User: An arginine on a strand of my target, a bacterial DUF1349 domain-containing protein, meets both greasy and acidic side chains of a 72-residue minibinder. How does the interface form around it?

Target: MNRLLAVVLSAGVSAAVAGARGPIGIFTTQTNVGRATGAASYDPQQRTYVIAGSGQNMWDARDDFHFVWKRINGNFILSTHARFIGAGVEPHRKIGWTIRPSFAPGSAHVTAALHGNGLMSLQFRRQAGGITEEEKSADSLPDADAVIRLERRDGEYFLSVARVGDTLVTQRLTRVSLPDTVYVGLFVCSHNDTVTERAMFSHVRITKTQHD

Starting binder: MKAKKYPVYKVDADDDEILGLATAYVDDDGKVHIDVPGHDNTILEPLPEAERVSVILDIDGDEYEVIISLKD

Here is the predicted structure of the unmutated complex.
């Protein structure tokens, strides 16, 4: 005569989720930029983010992506481990950090992007409505769990990358004029507006630093 | 082997609040020694070409970052 101890999961989850306006880990919330869809979750035990996003591209004068963000001013360091979940569809799907003064698809920005094909680059638009420029890493990180560090220091931006476990190498110094107050955060763009891609982010840190 | 002082930044804080100052120096073997009052010393070996070293410290469940300049 065996009795199973059954724990019935409550169905109250929908009410709490529907009414809640809370942070996603250290971030304030999430927003679709341009023509994109997405979702994000944070596991406080593992301190990991899973972010899903669509979007045709982040290039030329228009960006379409999913954005998990907070507002920040002054100098700062953004760092994360990042990897794609699954094989993906497009080689130019991209994930990483972006720094933007607005949510407009044509906003100025500085972005550290890991691409599905392993390309690491610093992408930027100098003025709202301008074109996108890119400074590529010499190294490729295909199928890697990457370390991505993007620093703003007194109007200069520094990208540092490596495979997890390898030594960071600072690749580019780009001077882009952005307002002191910006939105910073993690992003996913699938490079295909009919496809949703997923990425995992861990060891996510935002450190505000003083001016020199 | 000149020791210098560096801000100890709280990770994920809303401002540039610091815990205090770390003292750091480079020894004869090229290793970086970092002393934060009330915390165990940290010793690490930077790459030969590194200009800066970033160190994450866990103090009572909170993370802190110290950025040590290796160039004068």
């Amino acid at each position: 005569m065996n009795r199973l101890l059954a724990v019935v999961l409550s169905a109250g989850v929908s009410a709490a989720v529907a009414g809640a306006r809370g942070p996603i880990g250290i971030f304030t919330t999430q927003t679709n930029v341009g023509r994109a869809t997405g979702a994000a979750s944070y596991d406080p035990q593992q301190r990991t983010y899973v972010i899903a996003g669509s979007g045709q591209n982040m290039w030329d004068a228009r960006d379409d992506f999913h954005f998990v963000w907070k507002r920040i001013n002054g100098n700062f360091i953004l760092s994360t481990h990042a990897r794609f979940i699954g094989a993906g569809v497009e080689p130019h799907r991209k994930i990483g950090w972006t720094i933007r003064p607005s949510f407009a698809p044509g906003s100025a920005h500085v972005t550290a992007a890991l691409h599905g094909n392993g390309l690491m680059s610093l992408q930027f638009r100098r003025q709202a409505g301008g074109i996108t420029e890119e400074e590529k890493s010499a190294d490729s990180l295909p199928d890697a769990d990457a370390v991505i560090r993007l620093e703003r220091r007194d109007g200069e931006y520094f990208l540092s990358v490596a495979r997890v476990g390898d030594t960071l190498v600072t690749q580019r110094l780009t001077r882009v004029s952005l307002p002191d107050t910006v939105y910073v955060g993690l992003f996913v763009c699938s490079h295909n507006d009919t496809v949703t891609e997923r990425a995992m982010f861990s060891h996510v840190r935002i450190t505000k630093t003083q001016h020199d | 082997m000149k020791a210098k002082k560096y801000p100890v930044y709280k990770v994920d804080a809303d401002d540039d609040e610091i815990l205090g100052l770390a003292t750091a120096y480079v020894d004869d073997d090229g290793k970086v020694h970092i002393d934060v009052p009330g915390h165990d010393n940290t010793i690490l070996e930077p790459l030969p070409e590194a200009e800066r070293v970033s160190v994450i410290l866990d103090i009572d469940g909170d993370e802190y970052e110290v950025i040590i300049s290796l160039k004068d």

Expert: Structures and binding changes alike are computed predictions for each mutant, not measurements. That residue is target Arg205, which lies against binder Val11 and Ile56 and forms a salt bridge with binder Glu63. Nearby, binder Asp12 pairs its backbone with target Ile206, while binder Tyr9 and Asp16 cover target Thr207 through Gln210. This design is the first baseline, the running best against which each mutant is compared.

User: Does D12Q with A13Y and R52Y strengthen or weaken the complex?

Expert: It weakens it greatly in the prediction, leaving no reliable placement. Binder Asp12 normally touches target Ile26 and Ile206, Ala13 only grazes the site, and Arg52 pairs with target Glu151, close to the like charges of target Arg149 and Arg153. Lost contacts or added bulk could be responsible.

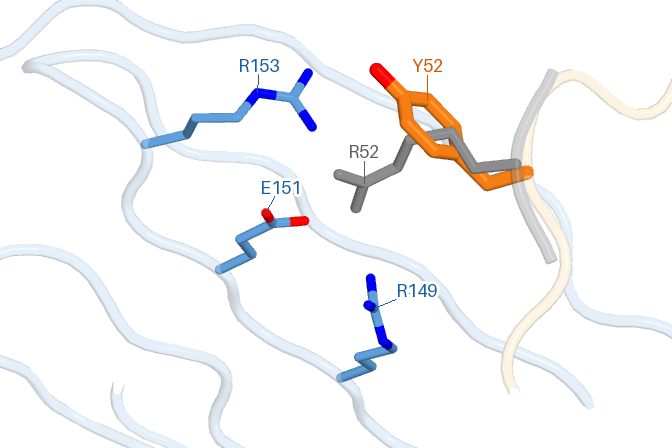
R52Y overlaid on the earlier pose, with the old side chain gray, the new one orange and target Arg149, Glu151 and Arg153 blue. Dashes in these pictures mark polar contacts in a single prediction; the text follows the consensus of the predictions, so the two can differ.

User: Is D16L worth synthesizing if my goal is tighter binding?

Expert: Yes, likely: predicted binding is far better, and it becomes the baseline. In this binder loop, both aspartate and leucine rest against target Lys208, Thr209 and Gln210. Since the partners are unchanged, leucine presumably suits their carbon-rich portions and avoids partly burying a charge.

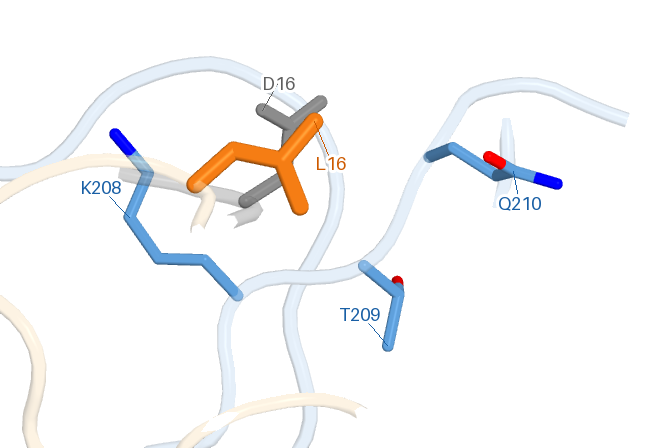
D16L beside target Lys208, Thr209 and Gln210.

User: Is P46I neutral as far as binding goes?

Expert: Yes, it is predicted to be about neutral, so the baseline keeps proline. The binder shifts position, but neither residue at this spot on its fourth strand holds a lasting target contact.

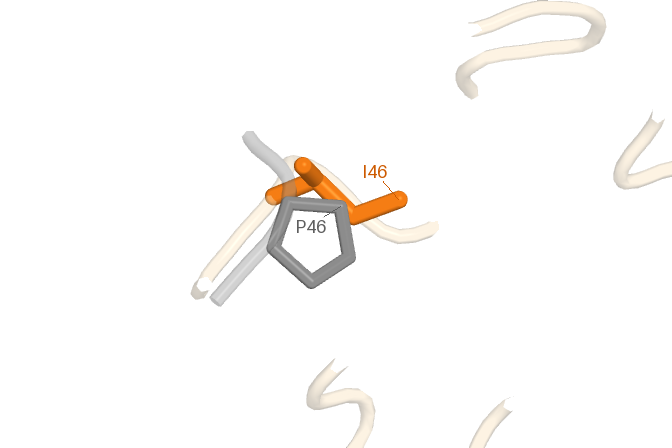
P46I, with no target residue close enough to draw.

User: Does binding get worse or better with A13M, D15N and E63Q?

Expert: Far worse, by prediction, with no dependable docking. Binder loop residues Ala13 and Asp15 only brush target Lys208, whereas Glu63, on the sixth strand, pairs with target Arg205. Neutralizing that acid is a plausible cause, though the loop substitutions may contribute.

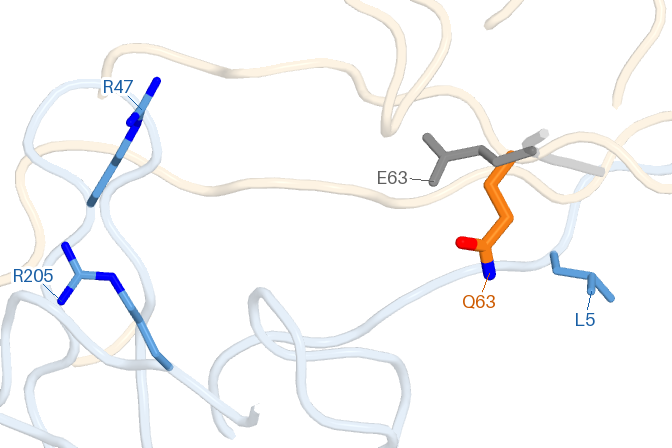
E63Q near target Leu5, Arg47 and Arg205.

User: Briefly: V11T, H39Y and I56E, and binding?

Expert: They severely impair predicted binding, and the placement becomes uncertain. Binder Val11 and Ile56 offer target Arg205 a nonpolar surface, which a hydroxyl and a carboxylate may spoil. Binder His39 has no persistent contact to lose.

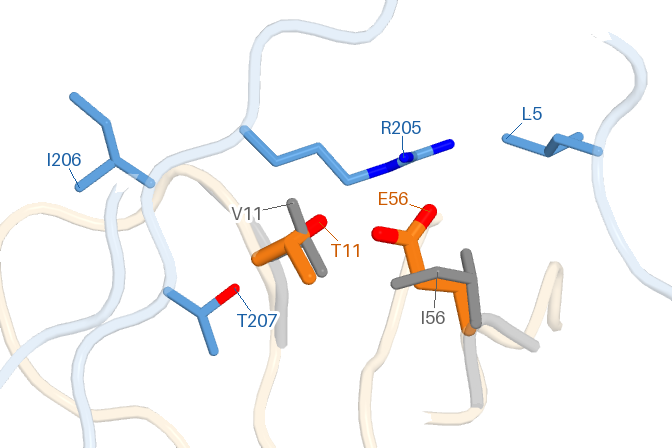
I56E and V11T overlaid on the earlier pose, near target Arg205, Ile206 and Thr207.

User: Does T42E strengthen or weaken the complex?

Expert: It does neither appreciably, as modelled, and is not kept. On the binder's fourth strand, neither threonine nor glutamate finds a steady target partner.

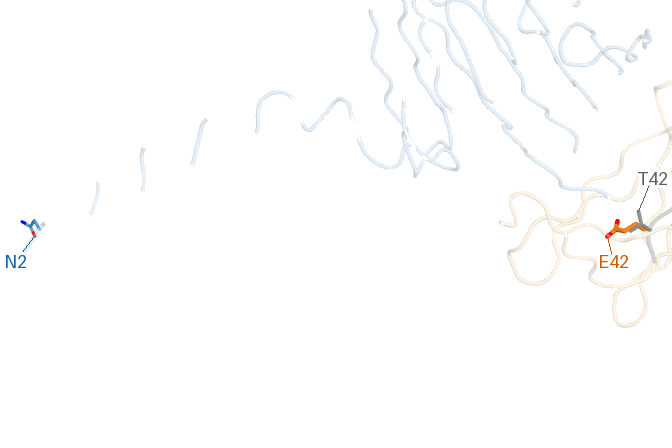
T42E near target Asn2.

User: Is D40E worth making for tighter binding?

Expert: Probably not; predicted binding looks unchanged, and the baseline stands. The longer acid in this binder loop engages the target no more than the shorter one.

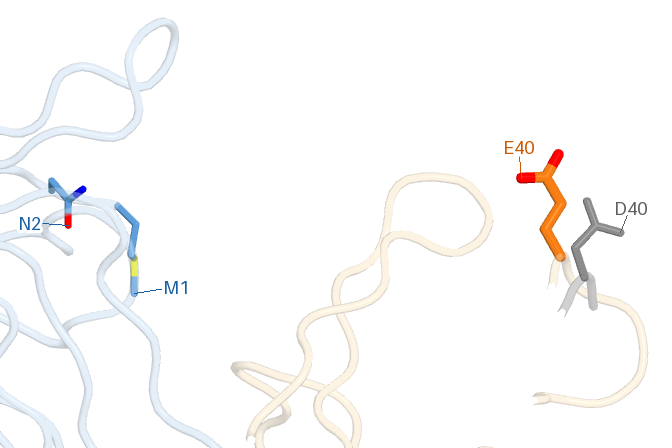
D40E near target Met1 and Asn2.

User: Is the combination of P48R, E51D and V53T neutral?

Expert: No, it is predicted to be highly beneficial, and all three substitutions join the baseline. Binder Arg48 gains a backbone-to-backbone hydrogen bond with target Leu168. Along the same fourth strand, Glu45 gains a hydrogen bond to target His81 and a salt bridge with target Arg205, while Leu47 moves from target Thr167 to Arg149. Binder positions 51 and 53 have no steady contact before or after. The strand seems to seat better, but no single substitution can take the credit.

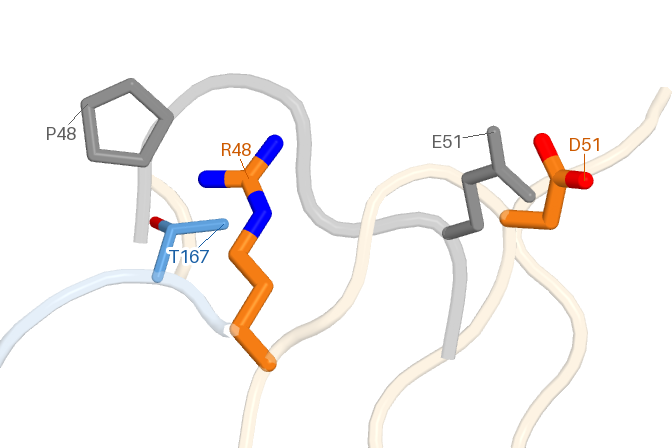
P48R and E51D near target Thr167, with the old binder overlaid on the new pose.

User: Is binding worse or better with P7Y, R52N and I56E?

Expert: Much worse, in the prediction, with no convincing bound arrangement. Binder Pro7 merely skims target Gln210. The two fifth-strand substitutions probably matter more, removing the positive partner of target Glu151 and a hydrophobic neighbour of target Arg205.

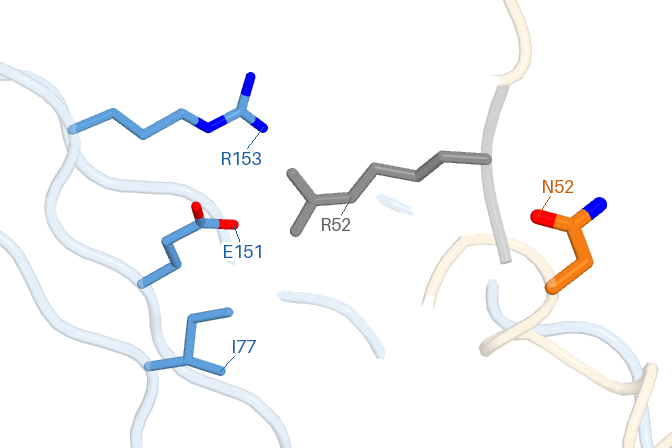
R52N overlaid on the earlier pose, near target Ile77, Glu151 and Arg153.

User: Briefly: R48P and binding?

Expert: Essentially no predicted effect, so Arg48 stays. The backbone bond to target Leu168 survives with proline, which has no amide hydrogen, suggesting that the binder supplies the carbonyl. The earlier gain therefore probably owes more to E51D, V53T or both, although their contacts do not show how.

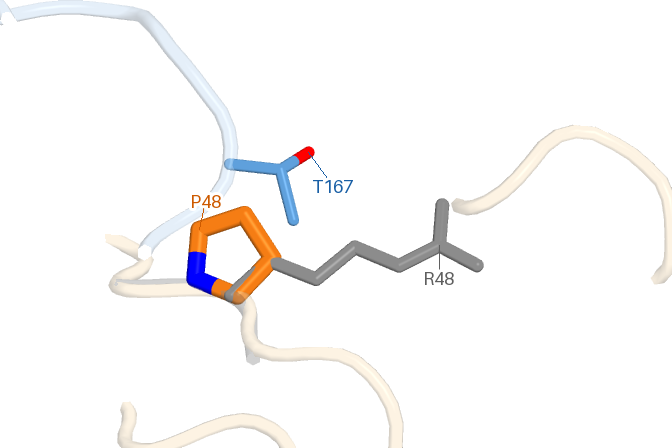
R48P near target Thr167.

User: Do D12G, E45N and E65R strengthen or weaken the complex?

Expert: They are predicted to weaken it sharply, and the binder finds no clear seat. Three binder acids disappear: Asp12 beside target Ile26, Glu45 facing target His81 and Arg205, and Glu65, which engages target Arg149 and Thr207. Glycine may loosen the loop, and the new arginine may repel target Arg149.

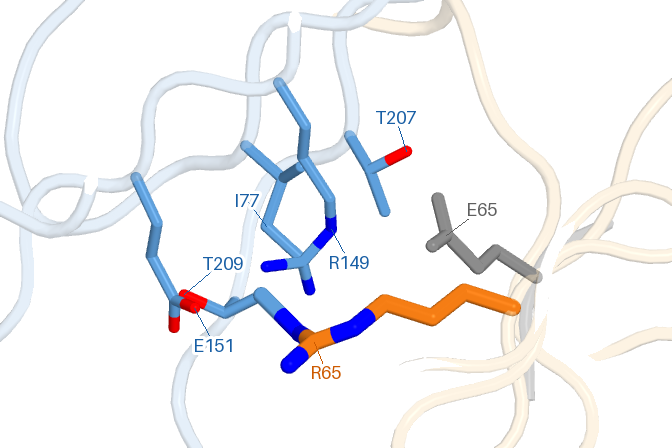
E65R among target Ile77, Arg149, Glu151, Thr207 and Thr209.

User: Is the V11I, I18T and E45W mutant worth synthesizing?

Expert: No, it is expected to bind worse. Binder Ile11 still lies against target Arg205, and Thr18 gives up a faint touch on target Gln210. Binder Trp45 leans on target His81 and Val164 but forfeits the glutamate's hydrogen bond and salt bridge, and binder Glu49 loses its hydrogen bond to target Thr170. The added packing apparently fails to repay those polar losses.

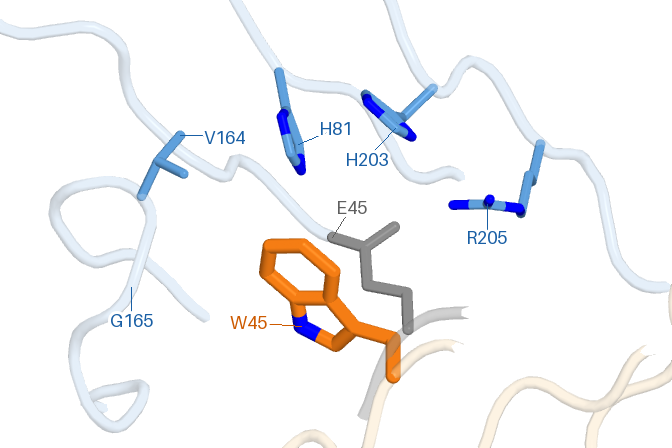
E45W near target His81, Val164 and Arg205.

User: Are K10Q, D12L and E45N together neutral?

Expert: No, they are computed to be very detrimental, leaving the docking unresolved. Binder Lys10 scarcely reaches target Thr207. Leu12 may disturb the loop that pairs with target Ile206, and Asn45 lacks the charge to bridge to target Arg205, but their effects cannot be separated.

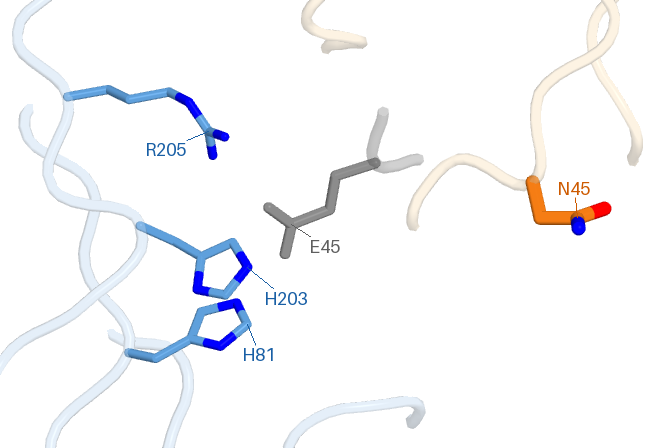
E45N overlaid on the earlier pose, near target His81, His203 and Arg205.

User: Does binding get worse or better with V11M, L16A and L47V?

Expert: Far worse, according to the prediction. Binder Ala16 keeps target Thr209 but loses Lys208 and Gln210. Binder Met11 still meets target Arg205, and Val47 touches target Leu168 as well as Arg149. Elsewhere, binder Arg48 picks up target Thr167, and Glu49 releases target Thr170. The shrunken side chain at position 16 is a likely contributor, though it is not isolated.

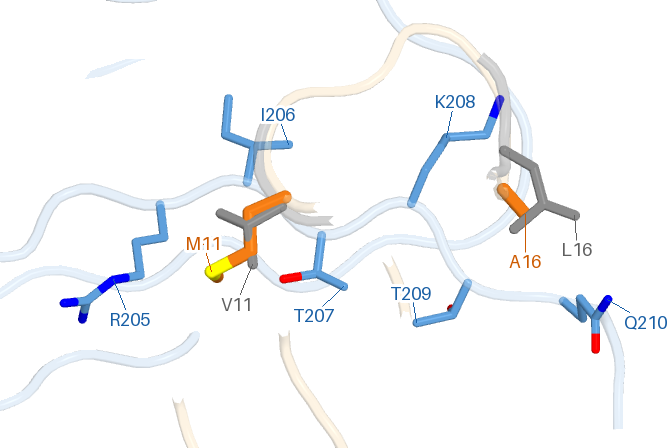
L16A and V11M along target Arg205 through Gln210.

User: Briefly: A13G, E45A and L47A, and binding?

Expert: They greatly impair modelled binding, and no trustworthy complex emerges. The alanines strip the binder's fourth strand of side chains that reach target His81, Arg205 and Arg149, which may unseat it. Glycine could also slacken the loop near target Lys208.

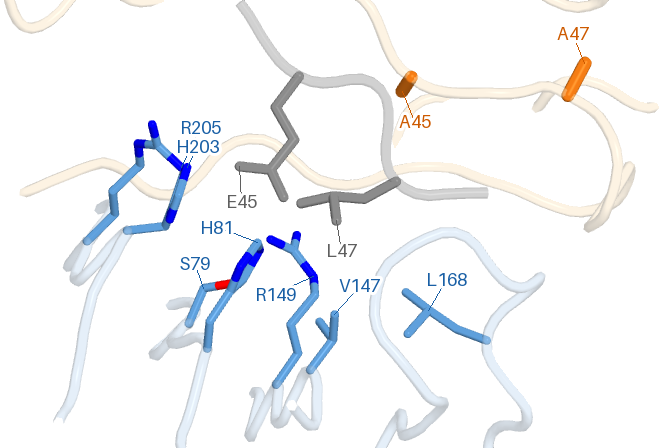
E45A and L47A overlaid on the earlier pose, near target His81, Arg149, Leu168 and Arg205.

User: Does R48W strengthen or weaken the complex?

Expert: Neither, by prediction, so the baseline holds. Tryptophan keeps the backbone bond to target Leu168, as arginine and proline do, so the side chain seems to matter little. Binder Glu45 loses its hydrogen bond to target His81 at no evident cost.

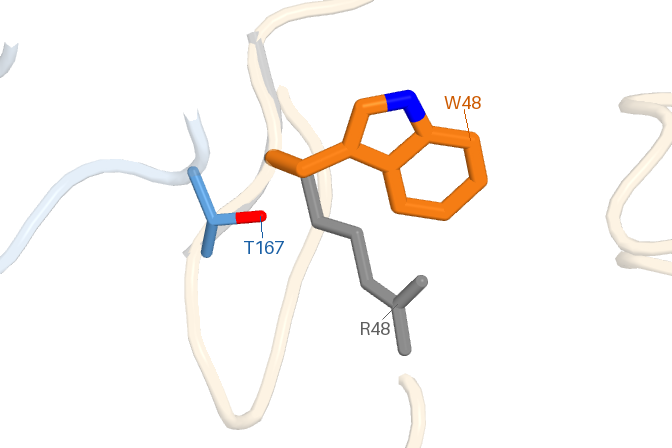
R48W near target Thr167.

User: Is D12R with E63Y and E65Q worth synthesizing?

Expert: No, predicted binding is far worse, with no credible placement. Binder Glu63 normally bridges to target Arg47 and Arg205, and Glu65 to target Arg149. Removing both charges while putting arginine in the loop beside target Ile26 probably suits this basic surface poorly.

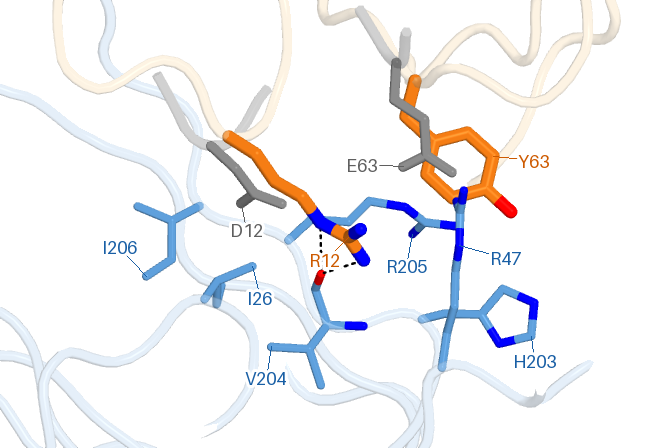
D12R and E63Y near target Ile26, Arg47, Arg205 and Ile206.

User: Which design is best overall, and what does this target want?

Expert: The best carries D16L, P48R, E51D and V53T. It is predicted to bind far better than the start, with a confidently modelled interface.

Final binder: MKAKKYPVYKVDADDLEILGLATAYVDDDGKVHIDVPGHDNTILEPLREADRTSVILDIDGDEYEVIISLKD

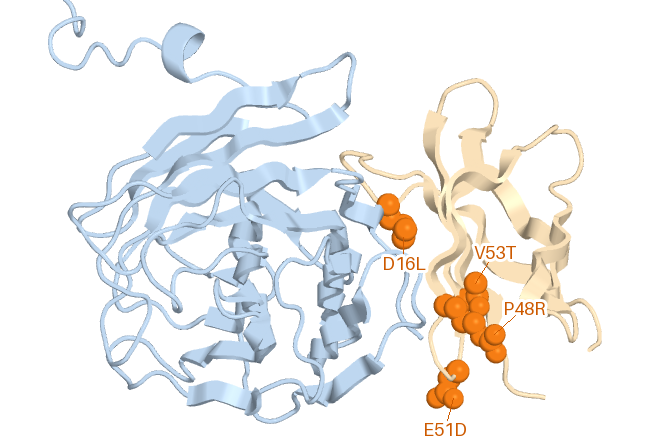
The final complex, with the target pale blue, the binder pale orange and the side chains changed from the start as orange spheres.

The predictions favor acids facing the target's arginines: binder Glu45 and Glu63 at Arg205, Glu63 also at Arg47, and Glu65 at Arg149. They favor nonpolar packing alongside, with binder Val11 and Ile56 on target Arg205, Leu47 on target Arg149, Ile67 on target Ile77, and Tyr9 and Leu16 over target Thr207 through Gln210. Leucine at 16 is the one gain traced to a single substitution.

Backbone bonds tie binder Asp12 to target Ile206 and binder position 48 to target Leu168. Position 48 accepts very different side chains, and the substitutions at noncontacting binder positions 40, 42 and 46 change little.

The predictions argue against replacing the binder's acids at 12, 45, 63 and 65 or its Arg52, putting a charge at 56, or shrinking its leucines at 16 and 47. Those warnings come from combined substitutions, so they support the overall pattern of complementary charge and close packing more firmly than any one position.